# Designing an antibody against a MazG pyrophosphohydrolase domain

The target is a protein from a marine sediment metagenome that contains a putative MazG NTP pyrophosphohydrolase catalytic core, and the sequence used here may be just one domain of it. The binding site lies on helices and combines hydrophobic side chains with basic and acidic ones.

Target sequence: MDIILIKLVEIEETRGKAKWGAVDKDPAALLNAAVEELGEVAHAINHDEGPEKTIQEIAEVMGVLSRLFEMVAPPGMLTF

The binder is an antibody Fv, made of heavy-chain and light-chain variable domains.

Starting sequence: VH: EVTLKESGPALVKPTQTLTLTCTFSGFSLAASKEEAGWIRQPPGKALEWLANILKKNKKDYNPSLKNRLTISKDTSKNQVVLTMTNMDPVDTATYYCARIYFYAMDVWGQGTMVTVSS VL: DIQMTQSPSSLSASVGDRVTITCLASEDIYEPLAWYQQKPGKAPKLLIYAAYILASGVPSRFSGSGSGTDYTLTISSLQPEDFATYYCQQGYSDDYTFGGGTKVEIK

The predicted pose of the binder on its target:
């Protein structure tokens, strides 16, 4: 995975985690958020919003999916 | 390539309302969800963030100026508009608009100098 | 709001020097931090975003580092065109904030 993408995804994941602790979310809520953000990627592509905007939306969807992974992962898998 | 240009009055009297417009070139605001912000700089002083308008029409304002600021989009004119009420001589500054990308300002306008004086 | 304390407020250096500018946040900002260069009479120019990522067209002598509350801009070999004022900016909270600026003067 490209190191710039990893960094941008980590920023989106961290911001979501930092703000998440005030509200419990179920996996379906995170999935719905990810689907909404994926729609923003499609919009950016279909409307020629440029590579910067498209990359931003990709990082956002991946950040939400990373949080979903941590929510559903067994405790022993999350060693870091 | 995206470029931005600020326009508005160079001189405003105390208590009047300032309206500044930021015109995008190289993109259509109607076709895209571009995010924008406004920043000012008093002569010889630091940059001060004023407001953002983000995707889904999310608007964020500098808390110390929140009651005086309104940010909006006018997609028919490809513009982002800032309104600031009750102007005072301390508000004399260069006003910039900028495109927001990944929590930063990656494209800036040239700036417009606004003087608040009787 | 999150306050950004930038240091030093000014410095003088010679061409070829390594220059370091620091920015201290009043609370953790989790790396949405940008660095800008502003020359007299000009709009600011983005140098670095996401604490580390070099903006397009920016020379590789500029680099960013840091985490948590402490962030650093480094110019590895100062050039005459680097005479400017530098600002940091946090974008973690909904209300962005800038540092007070660092004026870099070339001896």
């Amino acid at each position: 995975m490209d190191i710039i993408l990893i960094k941008l995804v980590e920023i989106e994941e961290t911001r979501g985690k930092a703000k998440w602790g005030a509200v419990d979310k179920d996996p379906a809520a995170l999935l719905n958020a990810a689907v909404e953000e994926l729609g923003e990627v499609a919009h950016a592509i279909n409307h020629d919003e440029g590579p910067e905007k498209t990359i931003q939306e990709i990082a956002e969807v991946m950040g939400v999916l990373s949080r979903l992974f941590e929510m559903v992962a067994p405790p022993g898998m999350l060693t870091f | 390539e995206v470029t931005l240009k600020e326009s508005g009055p160079a001189l405003v009297k105390p208590t009047q309302t300032l309206t500044l417009t930021c015109t995008f070139s190289g993109f259509s605001l109607a076709a895209s969800k571009e995010e924008a912000g406004w920043i000012r700089q008093p002569p010889g002083k630091a940059l001060e963030w004023l407001a953002n308008i983000l995707k889904k029409n999310k608007k964020d304002y500098n808390p110390s100026l929140k009651n005086r600021l309104t940010i909006s989009k006018d997609t028919s004119k490809n513009q982002v508009v800032l309104t600031m009420t009750n102007m005072d001589p301390v508000d004399t500054a260069t006003y910039y608009c900028a495109r927001i990308y990944f929590y930063a300002m990656d494209v800036w306008g040239q700036g417009t100098m606004v003087t608040v004086s009787s | 709001d999150i306050q950004m304390t930038q240091s030093p407020s000014s410095l003088s250096a010679s061409v070829g020097d390594r220059v370091t500018i620091t920015c201290l946040a009043s609370e953790d900002i989790y790396e949405p931090l940008a660095w800008y260069q502003q020359k007299p009479g000009k709009a600011p120019k983005l140098l670095i975003y996401a604490a580390y990522i070099l903006a397009s067209g920016v020379p590789s002598r500029f680099s960013g580092s840091g985490s948590g509350t402490d962030y650093t801009l480094t110019i590895s070999s100062l050039q005459p065109e680097d005479f400017a004022t530098y600002y940091c900016q946090q974008g973690y909270s909904d209300d962005y904030t800038f540092g007070g600026g660092t004026k870099v003067e070339i001896k």

All structures and binding effects described here are predicted by computation, and none has been measured. Residues are numbered sequentially along each chain, not by an antibody scheme. Each trial mutates the parent sequence, meaning the best design so far, and is compared with it. Mutations carry forward only when the variant ranks higher.

1. What happens when heavy-chain A31H is combined with light-chain P32L/A50M/Y52E? The variant ranks lower. In the parent, light-chain Y52 packs against and hydrogen-bonds to target K7, light-chain P32 rests on target I11, and both alanines only graze the target. The variant cannot be placed reliably, so its contacts are unknown. Losing the aromatic ring or crowding the alanine sites could be responsible, but no single mutation can be blamed.

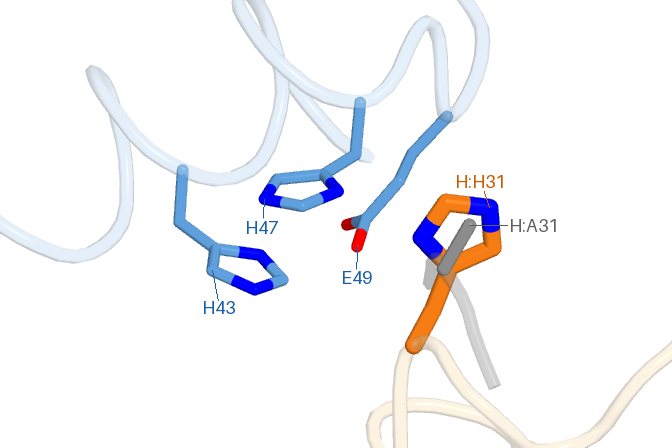
Heavy-chain A31H near target H43, H47 and E49, with the old side chain in gray, the new one in orange and target residues in blue. Each close-up shows one of several predicted models, with close polar atoms joined by dashes; a bond that most other predictions lack is treated as absent in the text.

2. How does light-chain P32L/G91N fare? It gives a predicted gain and becomes the parent sequence. In CDR-L1, proline reaches only target I11, whereas leucine lies across I11, T14 and R15. In CDR-L3, a glancing contact with target R15 becomes a backbone hydrogen bond from N91. Both mutations plausibly improve the fit to this helix, although their contributions cannot be separated.

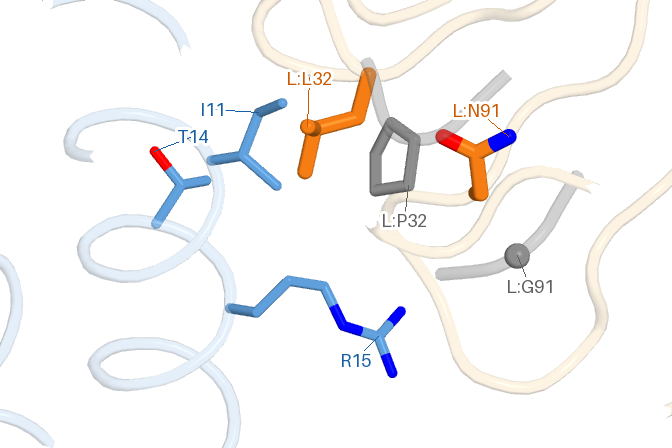
Light-chain P32L/G91N with target I11, T14 and R15.

3. What is the effect of light-chain I53L/Y92I? The result is a predicted loss. The parent's I53, in CDR-L2, sits against target I4 and K7, while Y92, in CDR-L3, covers target T14 and A18 and makes a backbone hydrogen bond to R15. No dependable pose emerges for the variant. Both replacements are hydrophobic, which suggests that shape also matters at one or both sites.

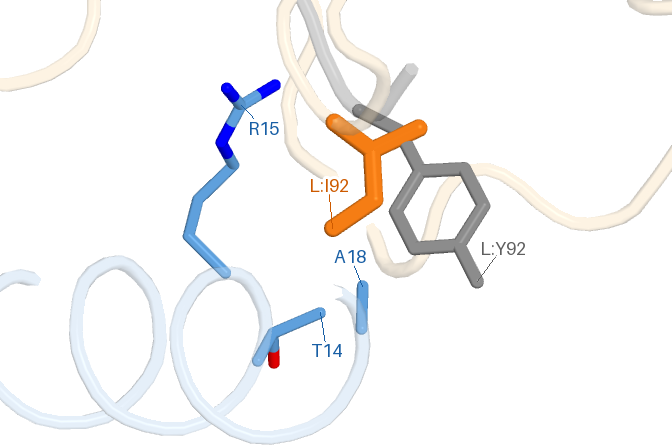
Light-chain Y92I overlaid on the parent's pose, with target T14, R15 and A18.

4. Where does heavy-chain E35G with light-chain E31L rank? It ranks far lower. Heavy-chain E35 hydrogen-bonds to target Q56 in the parent, and light-chain E31 forms a salt bridge with target K7, despite the nearby negative charge of target E10. Neither glycine nor leucine can make these side-chain interactions. Their removal is a likely cause, though the variant's own binding geometry is uncertain.

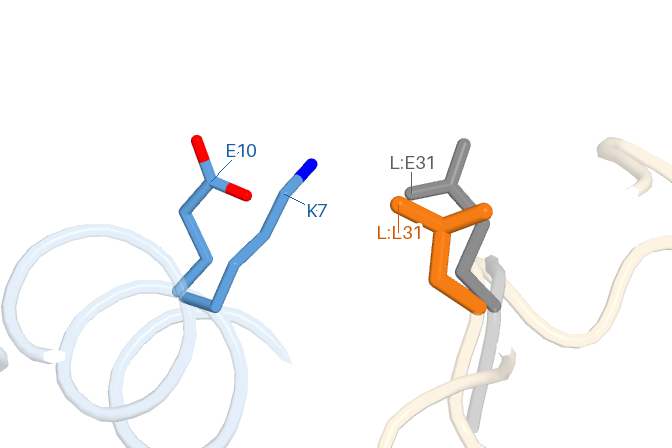
Light-chain E31L overlaid on the parent's pose, with target K7 and E10.

5. What follows from heavy-chain K55E with light-chain Y92T? The pair brings a predicted loss. Heavy-chain K55, in CDR-H2, forms salt bridges with target E37, E57 and E60, an acidic cluster that should repel a glutamate. Threonine also offers less surface than tyrosine to target T14 and A18. Charge reversal is an attractive explanation, but it is not tested alone and the variant has no reliable pose.

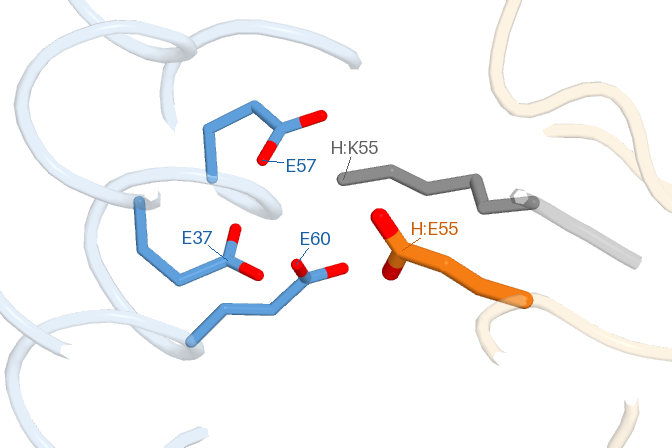
Heavy-chain K55E with target E37, E57 and E60.

6. How does light-chain E31S compare with the parent sequence? It ranks lower, and its placement on the target is unresolved. Serine is polar, but it is short and uncharged and cannot replace the salt bridge to target K7. This single mutation suggests that attraction to K7 is worth more than relief from any repulsion by target E10.

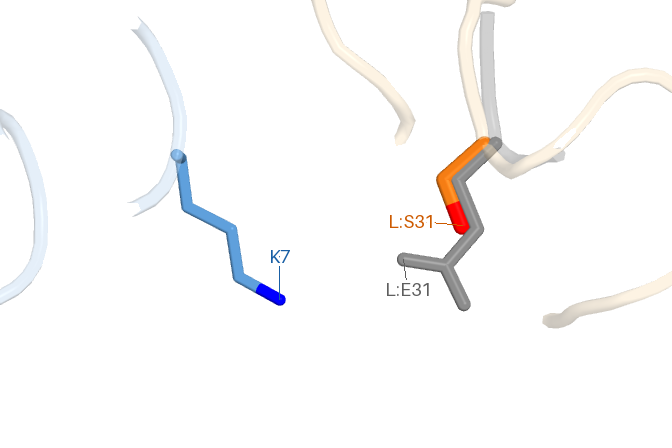
Light-chain E31S overlaid on the parent's pose, with target K7.

7. What does heavy-chain E35Q with light-chain S93K do? The ranking is essentially unchanged, so the parent stays. Heavy-chain Q35 only brushes target Q56, where glutamate makes a hydrogen bond, and light-chain position 93 hardly meets target R15 as either serine or lysine. Elsewhere, heavy-chain K33 gains packing against target E40. The hydrogen bond to Q56 appears dispensable, or at least easily offset.

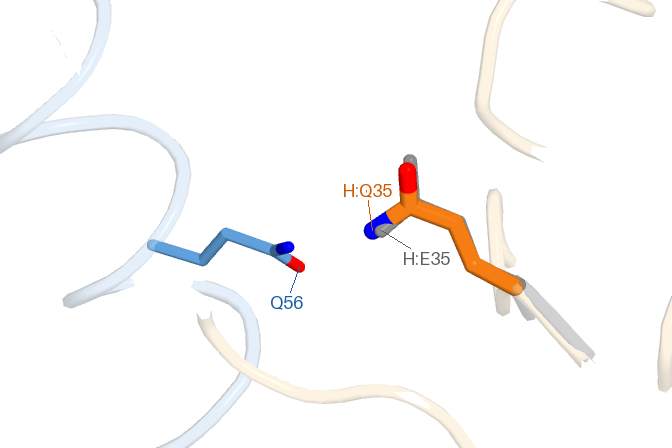
Heavy-chain E35Q with target Q56.

8. How does the design respond to heavy-chain F102S with light-chain D94S? It suffers a large predicted loss. Heavy-chain F102, in CDR-H3, nestles among target L8, I11, E12, I55, Q56 and A59, while light-chain D94 forms a salt bridge with target R15. Serines can supply neither the hydrophobic bulk nor the charge. Either deficit could explain why no convincing complex is predicted.

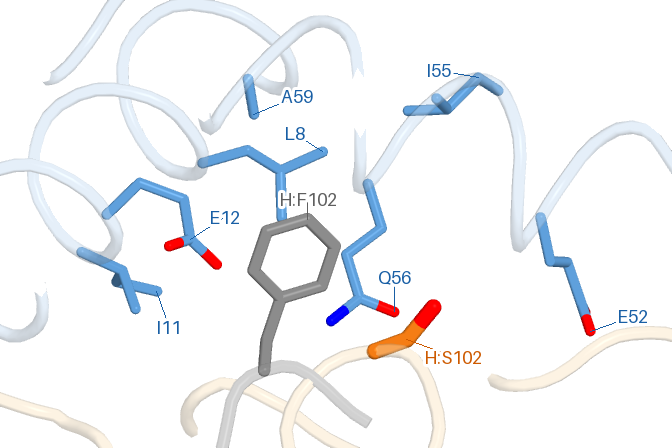
Heavy-chain F102S with target L8, I11, E12, E52, I55, Q56 and A59.

9. What comes of heavy-chain Y101R with light-chain Y49M? This variant ranks far lower. Heavy-chain Y101 lies against target E52 and Q56 and hydrogen-bonds to the E52 backbone, and light-chain Y49, a framework residue, contacts target L8. Arginine could in principle pair with E52, but there is no trustworthy pose to support that. The packing of one or both tyrosines seems hard to replace.

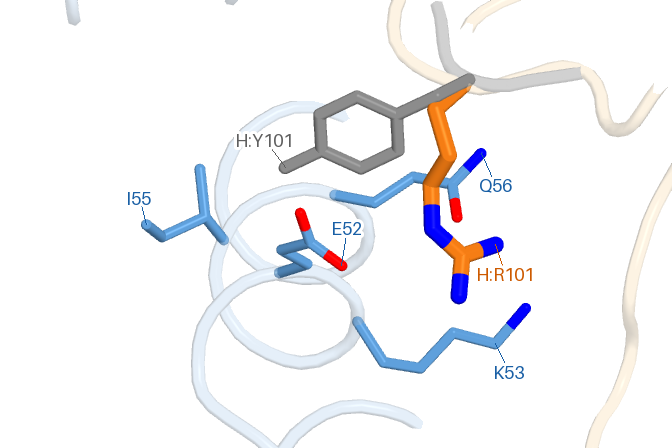
Heavy-chain Y101R overlaid on the parent's pose, with target E52, K53, I55 and Q56.

10. What happens with heavy-chain F102I alone? The predicted loss is large. Isoleucine keeps the position hydrophobic, yet the variant cannot be positioned with confidence. A shorter side chain that branches near the backbone probably cannot span the space from target L8 and I11 to I55 and A59 as the flat phenyl ring does.

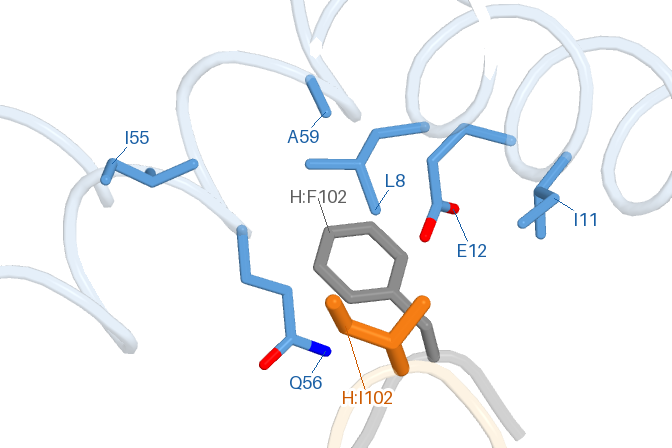
Heavy-chain F102I with target L8, I11, E12, I55, Q56 and A59.

11. How does heavy-chain Y103W rank? It comes out far lower than the parent sequence. This CDR-H3 tyrosine packs against target I11, E12 and R15 and hydrogen-bonds to E12. Tryptophan is still aromatic, but it is larger and lacks the hydroxyl. A poor steric fit is a reasonable inference, although no reliable structure of the variant is available to confirm it.

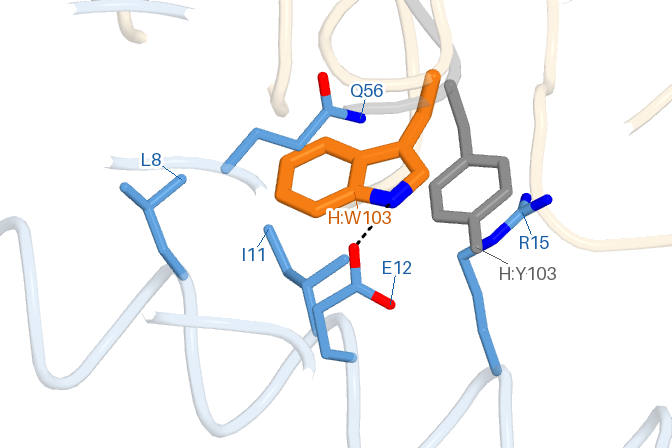
Heavy-chain Y103W with target L8, I11, E12, R15 and Q56.

12. What is the effect of light-chain Y30K? It ranks higher and becomes the parent sequence. The CDR-L1 tyrosine rests on target T14, whereas the lysine makes no consistent contact. Elsewhere, heavy-chain K33 gains packing against target E40 and heavy-chain E35 gains a salt bridge to target K19, while heavy-chain K56 loses its bridge to target E37. These mixed shifts do not clearly explain the gain.

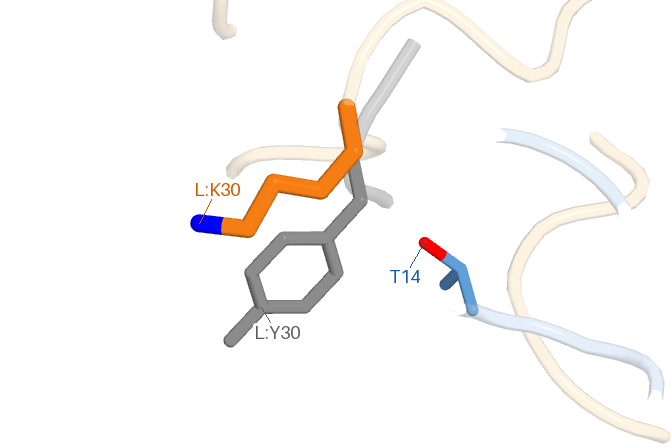
Light-chain Y30K with target T14.

13. What does heavy-chain Y103F do? It produces a predicted loss. In the current parent, Y103 packs against target I11, E12, R15 and K19 and hydrogen-bonds to E12 and K19. Phenylalanine retains only the packing against I11 and R15, and heavy-chain E35 switches its salt bridge from target K19 to R15. The hydroxyl therefore seems useful in this sequence background.

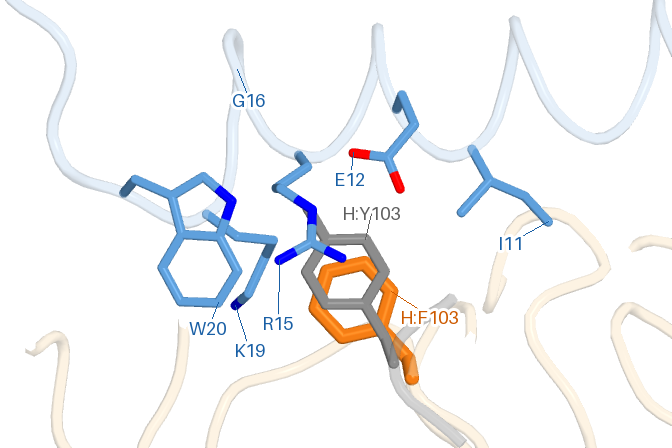
Heavy-chain Y103F with target I11, E12, R15, G16, K19 and W20.

14. How does light-chain Y96G fare? A large predicted loss follows. The parent's Y96, in CDR-L3, hydrogen-bonds to target R15, and the variant has no well-defined pose. Glycine removes the whole side chain and makes the backbone more flexible, so the cost may reflect a less well supported loop as well as the missing bond.

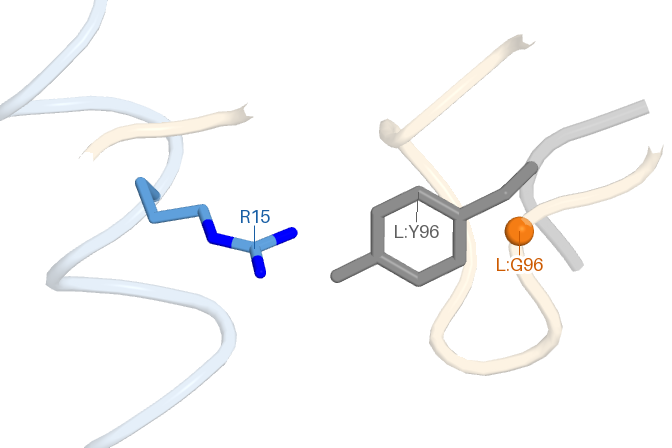
Light-chain Y96G with target R15.

15. Where does heavy-chain Y103E place the design? It ranks lower. Glutamate packs against target R15 and forms a salt bridge with it, but gives up the tyrosine's contacts with target I11, E12 and K19. The new charge pair apparently does not repay the lost ring packing and hydrogen bonds.

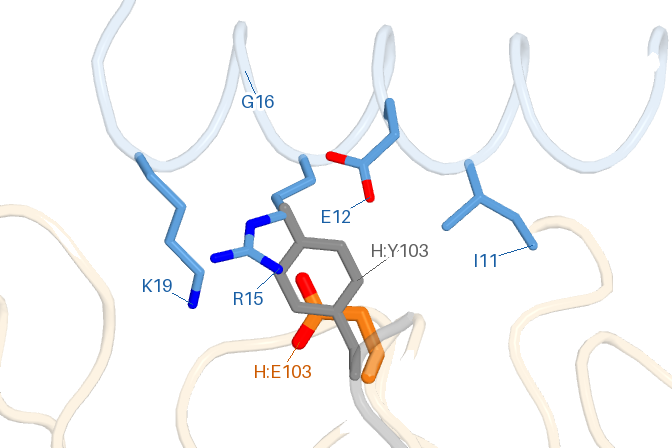
Heavy-chain Y103E with target I11, E12, R15, G16 and K19.

16. What results from heavy-chain K58D with light-chain Y52W? The pair yields a predicted gain, and both mutations enter the parent sequence. Heavy-chain position 58 trades packing against target A18 for a salt bridge with target K19. Light-chain Y52 has no persistent contact by this stage, whereas tryptophan spreads over target I3, I4 and K7. An acid suits the neighboring lysine and a broad ring suits the isoleucines, so either mutation or both may contribute.

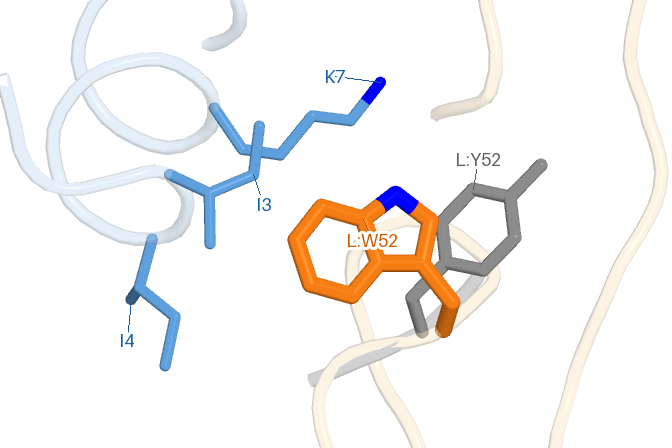
Light-chain Y52W with target I3, I4 and K7.

17. What happens with heavy-chain A31I/E35D/L54D/Y103F? The variant ranks higher and becomes the parent sequence. F103 keeps the packing against target I11, E12 and R15 but loses the hydrogen bond to E12. D35 only skims target Q56, to which E35 hydrogen-bonds, and neither I31 nor D54 holds a steady contact. Heavy-chain F102 gains packing against target I11, while heavy-chain D58 loses its bridge to target K19. The contacts do not account well for the gain. Since Y103F alone ranks lower in trial 13, either its effect depends on the surrounding sequence or the other mutations outweigh its cost.

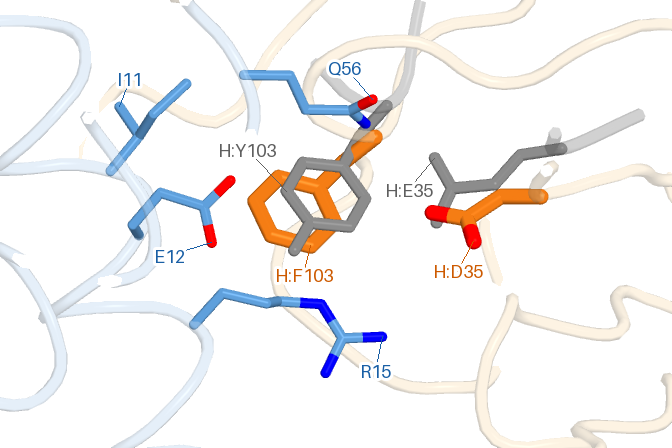
Heavy-chain E35D/Y103F with target I11, E12, R15 and Q56.

18. How does heavy-chain F102M with light-chain Y92L compare? The outcome is a predicted loss. Methionine still meets target L8, I11, E12 and Q56 but no longer packs against I55 and A59. Leucine preserves the backbone hydrogen bond to target R15 while losing the packing against T14 and A18. Both replacements cover less of the target than the rings do, which probably outweighs new contacts from heavy-chain I31 to target H43 and H47.

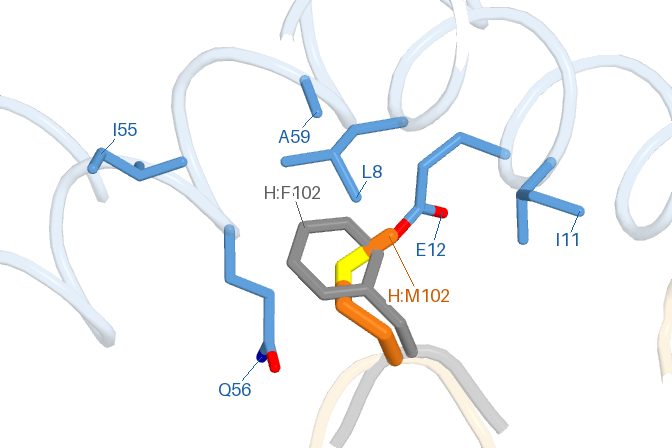
Heavy-chain F102M with target L8, I11, E12, I55, Q56 and A59.

The best design overall comes from trial 17. It carries heavy-chain A31I/E35D/L54D/K58D/Y103F and light-chain Y30K/P32L/Y52W/G91N. It ranks far higher than the starting design, and its interface is predicted with moderate confidence.

Final sequence: VH: EVTLKESGPALVKPTQTLTLTCTFSGFSLAISKEDAGWIRQPPGKALEWLANIDKKNDKDYNPSLKNRLTISKDTSKNQVVLTMTNMDPVDTATYYCARIYFFAMDVWGQGTMVTVSS VL: DIQMTQSPSSLSASVGDRVTITCLASEDIKELLAWYQQKPGKAPKLLIYAAWILASGVPSRFSGSGSGTDYTLTISSLQPEDFATYYCQQNYSDDYTFGGGTKVEIK

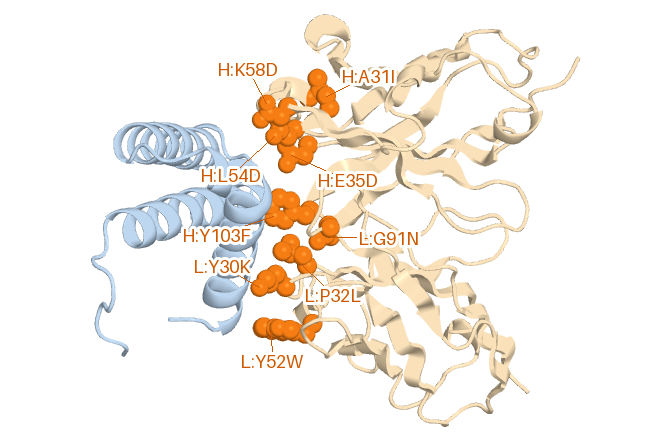
The whole final complex, with the target in pale blue, the binder in pale orange and side chains that differ from the start as orange spheres.

Against this target, the predictions favor an aromatic CDR-H3 at the center of the interface. The clearest preference is for phenylalanine at heavy-chain 102, reaching from target L8 and I11 across to I55 and A59. Heavy-chain 103 suits tyrosine or, in the final background, phenylalanine against target I11, E12 and R15. Heavy-chain Y101 adds packing against target E52 and Q56, though it is never tested alone.

Along the target helix running from I3 to A18, the favored design uses light-chain W52, L32 and Y92 for broad hydrophobic packing, with evidence that comes from combined mutations. Target R15 is held by hydrogen bonds from light-chain N91, Y92 and Y96. Around this core, the predictions favor complementary charges: heavy-chain K33, K55 and K56 face the acidic patch of target E36, E37, E40, E57 and E60, while light-chain E31 and D94 and heavy-chain D60 meet the basic target residues K7, R15 and K19.

The predictions disfavor nonaromatic replacements at heavy-chain 102, tryptophan or glutamate at heavy-chain 103, glycine at light-chain 96 and removal of the acid at light-chain 31. With less certainty, they also argue against reversing the charge at heavy-chain 55 or giving up the tyrosines at heavy-chain 101 and light-chain 92.